Designing a minibinder for a chalcone isomerase domain-containing protein

The target is a chalcone isomerase domain-containing protein from Gammaproteobacteria.

Target sequence: MIYKVSFLLIALMSVKQTFAEELTTAPLYKQYDSWSYDHYRVITNNTRTLWFVDYYAISHRQNAQGDNALILTFIPDKLTQQKVRTATIEALEGSNLGINIHDPSIQKLANSLSVSLVKGDVIAIIYNGKSMQVQHNSDVIYQARSTSQQSMALSNIWLGESPVDDLL

Starting binder sequence: MSLVLELDEEGRYHLRGYIDGELQEKEFKDEDELLARYRQHKNSKARENREFARALLELIEEIRRLRRRERQ

Predicted complex (target, then binder):
């Protein structure tokens, strides 16, 4: 080891941890049929990275009507349910000016998306004109009207005016 | 933000930092790979990635300075 240097910047000590109770999510949407997105054509592919850590590959797709699908394939070996929830809440807050993160519909969305993830897991976010469905490895974990505030807030994370990153 | 950059005897770079309280480490083959990560983030809309890019560039420049001093 020839050279070792370090950087310490105190001015950006942001505590972004939100303590959240673990909620049961799996059976709430079990009766919903999972949607195919095979007929959504790829528009753009990219990778979500924080510093030097790659978190997911993302594929932005559209069907013939212009409805969007966002297909996330996770890269880390494991992301805990709590980390996923915290990241989801932060992304919603950062991409949606004036959002009330304590609104019950926003909390329900965040809690439903808070699943533990392993390398290769897929989160599919599919819009079909009337509804939005989220799947974890083809299992439906959330569904709502496409025009609801929480459905629009979710798409804003990647496709809005202030997206989480310059991915799409 | 706390980042450590080390250059080993084989010419590889090791970058370490804490993300969400967990130590993350990544090996980079050479300086060009570090500069590629810098260029990826320098104009990112994500503030945390822009700040990382600035810190990374400073670490690269400090290693360059140390190497120049030793060659003299």

Every structure here, and every gain, loss or tie in binding, is a computational estimate rather than a measurement.

The first variant is V4I, in the binder's first strand, where valine rests against target K4. The predicted call is no real change in binding, so the starting design remains the reference. Isoleucine keeps K4 and also reaches target S6, suggesting that the extra carbon fits but adds little.

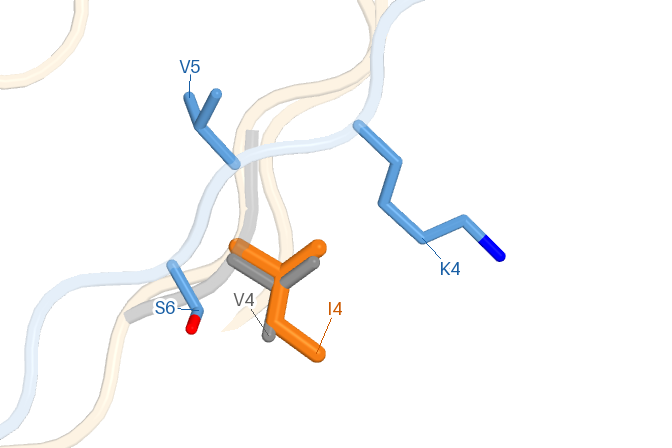
V4I beside target K4, V5 and S6, with the old side chain gray, the new one orange and target residues blue. The close-ups each come from a single predicted structure, whose polar contacts are dashed; the text follows the consensus of the predictions, so the two can differ.

L3S+L59E replaces two binder leucines. L3 pairs with the backbone of target F7 and touches target W51, while L59, in the second helix, covers target V5, S6 and F7. The computed verdict is strongly unfavorable. Neither new residue holds a steady contact. Polar side chains probably suit this greasy patch poorly, though the blame cannot be divided between the swaps.

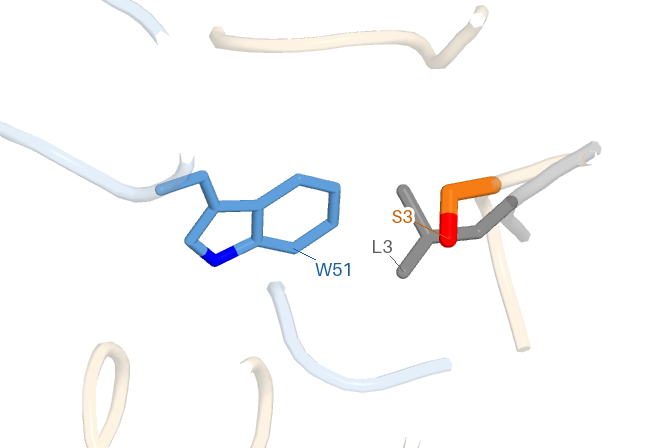
L3S near target W51, with the old binder laid onto the new pose.

N49D+E70Q alters the second helix. Binder N49 hydrogen bonds to the backbone of target T49 and W51, and binder E70 to target Y3. By the model's reckoning, this is a weaker binder than the reference. Q70 lets go of Y3, and D49 keeps a bond to W51 but sits near the like charge of target D165. Repulsion and lost hydrogen bonds are both plausible costs.

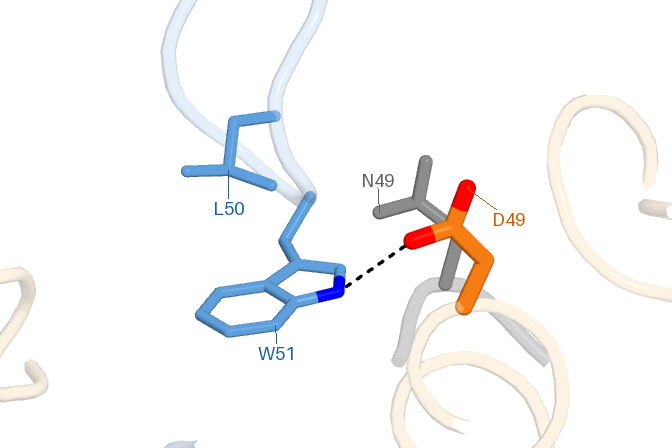
N49D with target L50 and W51, the old binder laid onto the new pose.

D20M changes a binder loop residue that has no lasting contact with the target. Here the prediction is that binding is up, and the variant becomes the reference. Methionine lies against target Y55 and K83, and binder I19 gains target F52 and Y55. A flexible, nonpolar chain seems to use surface that the short aspartate left uncovered.

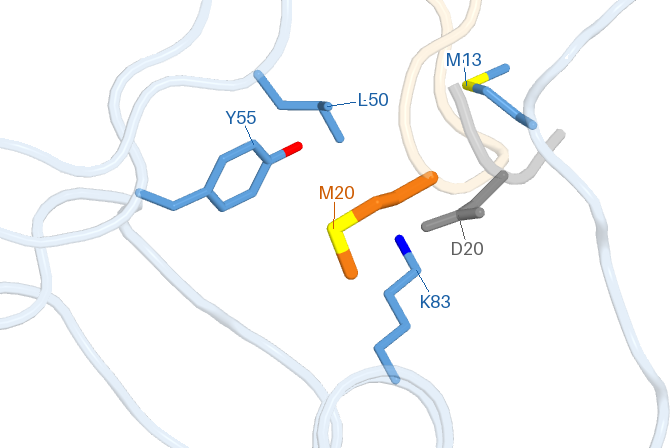
D20M among target M13, L50, Y55 and K83.

Next door in the binder's second strand comes I19L, where isoleucine touches target L50, W51, F52, V53 and Y55. Predicted affinity increases greatly, making this the new reference. Leucine keeps those neighbors except F52, so added contact is not the explanation. Moving the branch one carbon away from the backbone may simply fit this hydrophobic cluster better.

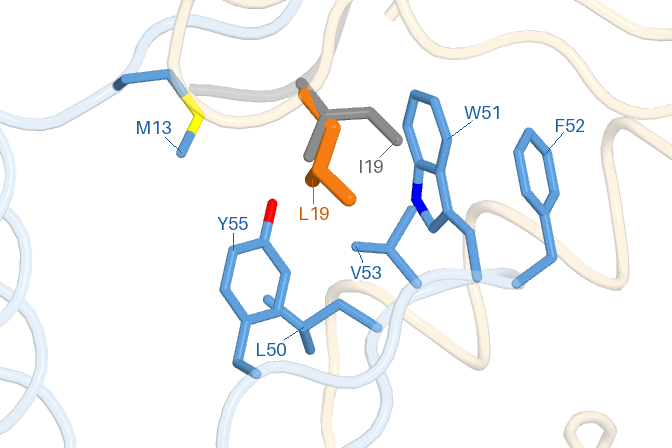
I19L with target M13, L50, W51, F52, V53 and Y55.

E58F swaps a glutamate in the binder's second helix that leans on target F7. The model says binding is reduced, and the swap is dropped. Phenylalanine touches the same F7, and the contacts do not explain the loss. An aromatic neighbor is no guarantee that another ring will help.

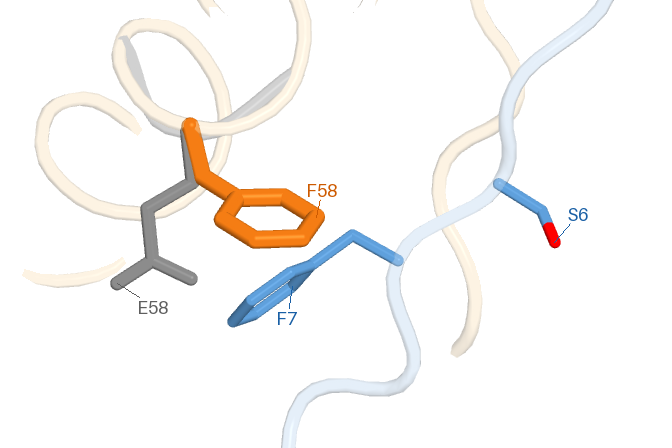
E58F beside target S6 and F7.

Farther along that helix, R67L replaces an arginine lying against target Y3. The computed effect is neutral, and the reference stands. Leucine also meets Y3, which suggests that the contact relies on the carbon part of the side chain more than on its charge.

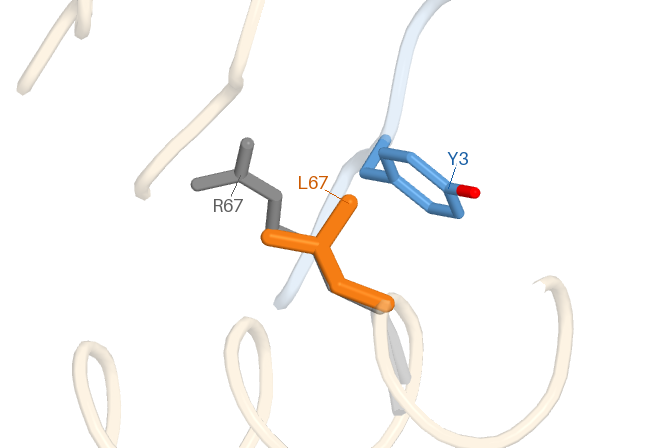
R67L next to target Y3.

E62R reverses the charge of a binder helix residue that touches target V5. As modelled, it binds about as well as the reference and is not kept. Arginine retains V5 and adds a hydrogen bond to the backbone of target S6. That bond may do little more than replace one with water.

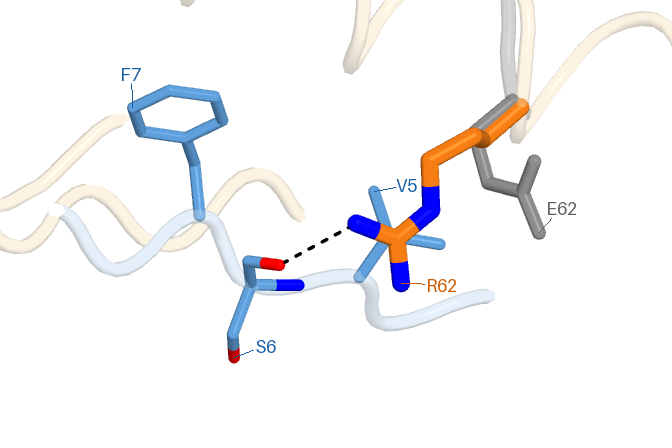
E62R with target V5, S6 and F7.

H41I sits in the binder's first helix, where histidine both touches target W51 and hydrogen bonds to its backbone. Predicted binding is down. Isoleucine only grazes W51, and binder R37 loses target F52. The likely problem is that isoleucine's side chain has no polar atom to offer that backbone.

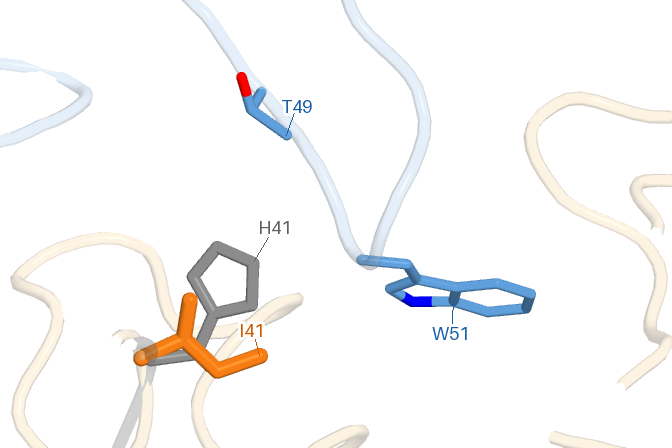
H41I near target T49 and W51.

L15V+Q40R pairs a swap in the binder's second strand, where L15 touches target F52, with one in the first helix, where Q40 has no stable contact. Computed affinity increases, and both swaps enter the reference. Valine still meets F52, while arginine just brushes target T49. These small differences leave the gain unexplained, and neither swap can claim it alone.

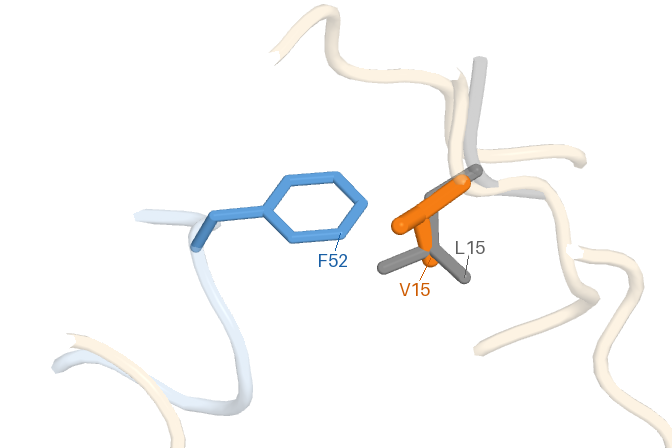
L15V against target F52.

E22Y replaces a glutamate in the binder's third strand that forms a salt bridge with target K83. The predicted call is a large reduction in binding. Tyrosine lies against K83 but cannot balance its charge, so the ion pair is probably what matters here.

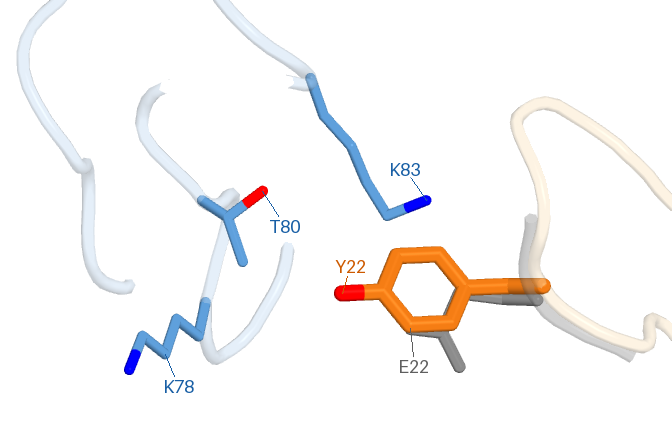
E22Y with target K78, T80 and K83.

In E6P+R37Q, binder E6 starts out in a salt bridge with target K4, while binder R37 bonds to the backbone of target W51 and touches target F52. The model's assessment is unfavorable. P6 has no steady partner, Q37 hardly reaches W51, and the first strand loses its backbone bonds to target V5, F7 and L9. Proline, which bends strands and lacks a backbone NH, is a natural suspect, but R37Q may contribute too.

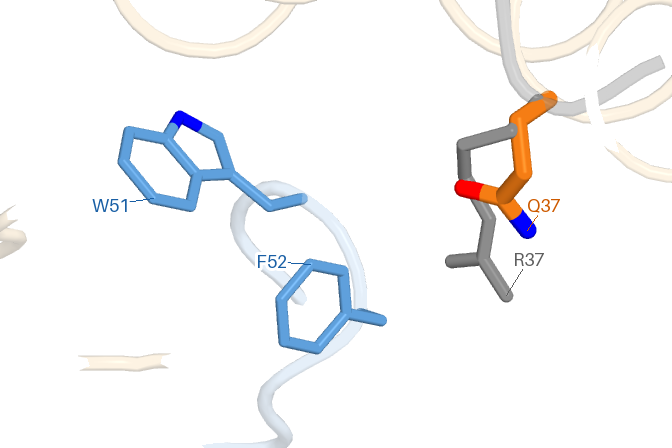
R37Q near target W51 and F52.

E6Q+E9K removes the same glutamate opposite target K4 and reverses the charge of binder E9, a loop residue touching target I2. The model rates this a weaker binder than the reference. Q6 trades K4 for target M1, while K9 stays with I2. The missing salt bridge would fit both losses involving position 6, though each came with a second swap.

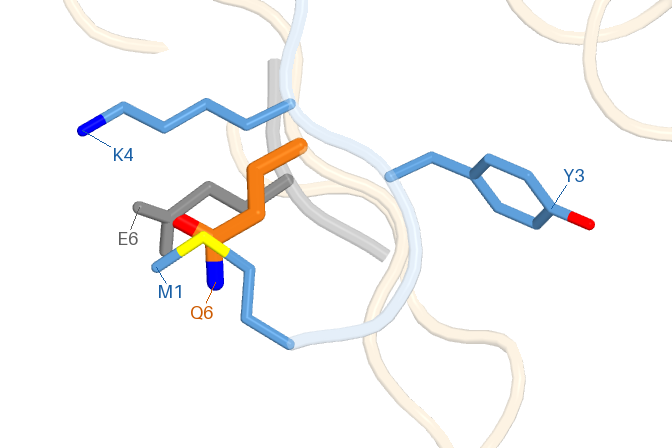
E6Q with target M1, Y3 and K4.

M20D+N49Q restores the binder's original aspartate and lengthens an asparagine. M20 touches target Y55 and bonds through its backbone to target K83, while N49 bonds to the backbone of target T49 and W51. Predicted binding is sharply down. The model cannot place the binder reliably, so there are no new contacts to read. Undoing an earlier gain probably hurts, and glutamine may be too long for asparagine's bonds.

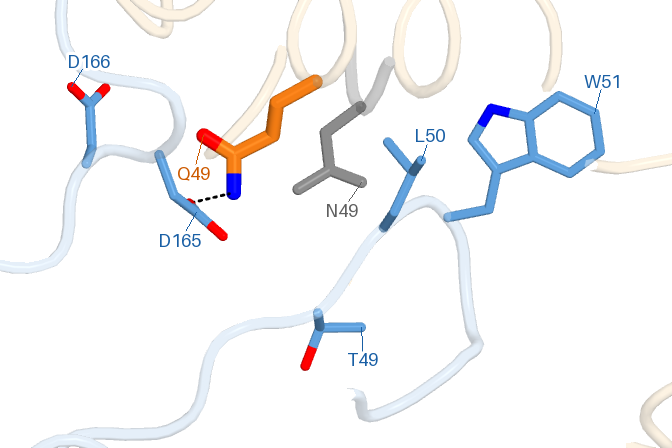
N49Q with target T49, L50, W51, D165 and D166.

E58A shortens the binder glutamate resting on target F7. Modelled affinity decreases steeply. Alanine loses F7, and the first helix's contacts rearrange: binder R37 and H41 give up their bonds to the backbone of target W51, and binder Y38 takes over. Since phenylalanine also fared worse, glutamate may offer a useful mix of reach and polarity.

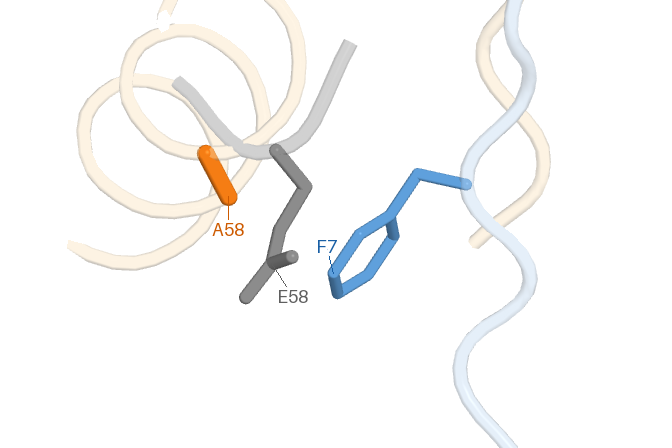
E58A beside target F7.

L5M changes a residue in the binder's first strand whose backbone pairs with target V5. The predicted result is much weaker binding. The pairing survives, but binder R37 and H41 again surrender the backbone of target W51 to binder Y38. Leucine may support the binder's own fold, so that replacing it shifts contacts elsewhere.

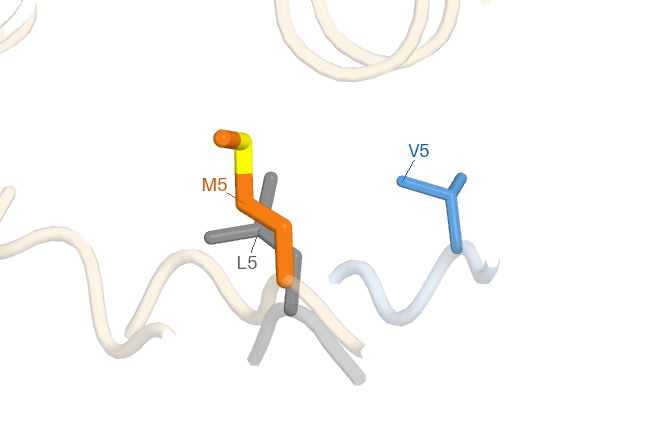
L5M opposite target V5.

V15W puts a large ring in place of the binder valine touching target F52. The computed effect is strongly unfavorable. Tryptophan reaches both W51 and F52 on the target, but binder M1 loses W51, L19 loses target V53, and R37 loses its bond to the W51 backbone. The bulk probably crowds a site that accommodates leucine or valine.

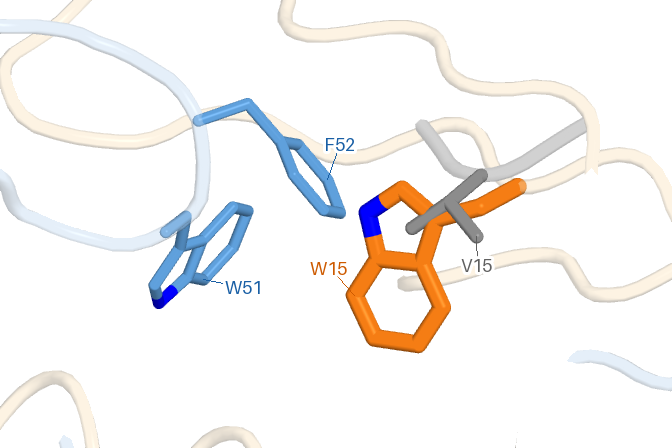
V15W with target W51 and F52.

E70Q now appears alone, replacing the binder glutamate that touches target M1 and Y3 and hydrogen bonds to Y3. By the model's reckoning it roughly ties with the reference, which stays unchanged. Glutamine holds neither contact, so both seem dispensable. That points to N49D as the likelier cause of the earlier paired loss, although the reference was different then.

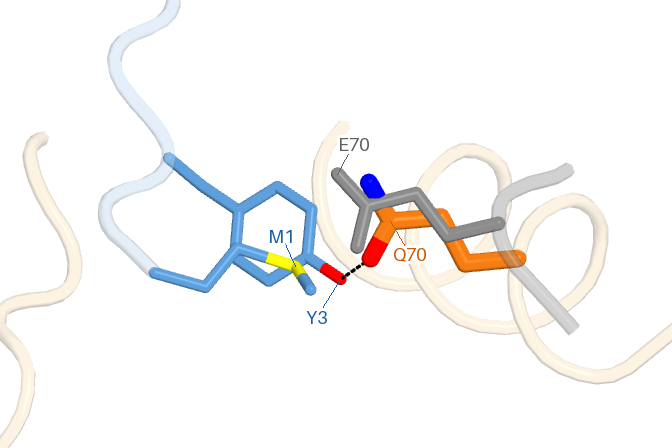
E70Q near target M1 and Y3.

The best design overall is L15V+I19L+D20M+Q40R. It has a confidently modelled interface and is predicted to bind far better than the starting design.

Final binder sequence: MSLVLELDEEGRYHVRGYLMGELQEKEFKDEDELLARYRRHKNSKARENREFARALLELIEEIRRLRRRERQ

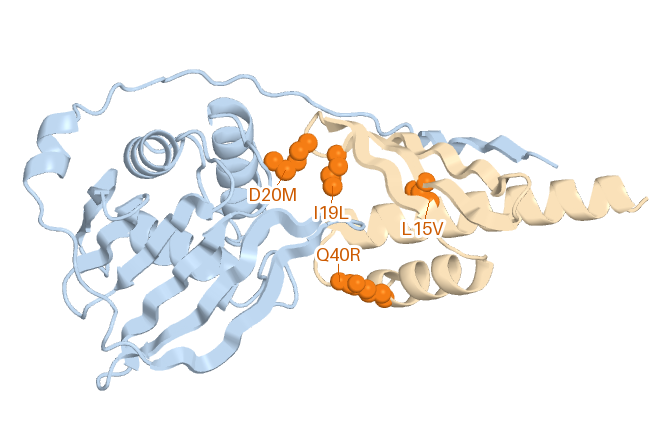
The final complex, with the target pale blue, the binder pale orange and side chains that differ from the start as orange spheres.

The predictions favor a binder that grips two main parts of this target. One is the strand running from target Y3 to L9, which pairs with the backbone of binder residues 1, 3, 5 and 7 and is covered by the second helix. Here they favor leucine at binder position 5 and glutamate at 58. Paired swaps also argue, less firmly, for leucines at 3 and 59 and for glutamate at 6, facing target K4.

The other is the stretch from target T49 to Y55, centered on W51 and F52. It is best served in these models by leucine at binder position 19, methionine at 20 and a modest aliphatic side chain at 15. Its backbone takes hydrogen bonds from binder H41, R37 and N49, with the most direct evidence for H41. Nearby, binder E22 supplies the negative charge that target K83 appears to want.

The predictions discourage a bulky ring at binder position 15 and the loss of the salt bridge at 22, and probably also proline in the pairing strand, polar replacements for the interface leucines and an acid near target D165. Binder positions 4, 62, 67 and 70 tolerate the swaps tried, with no clear predicted gain.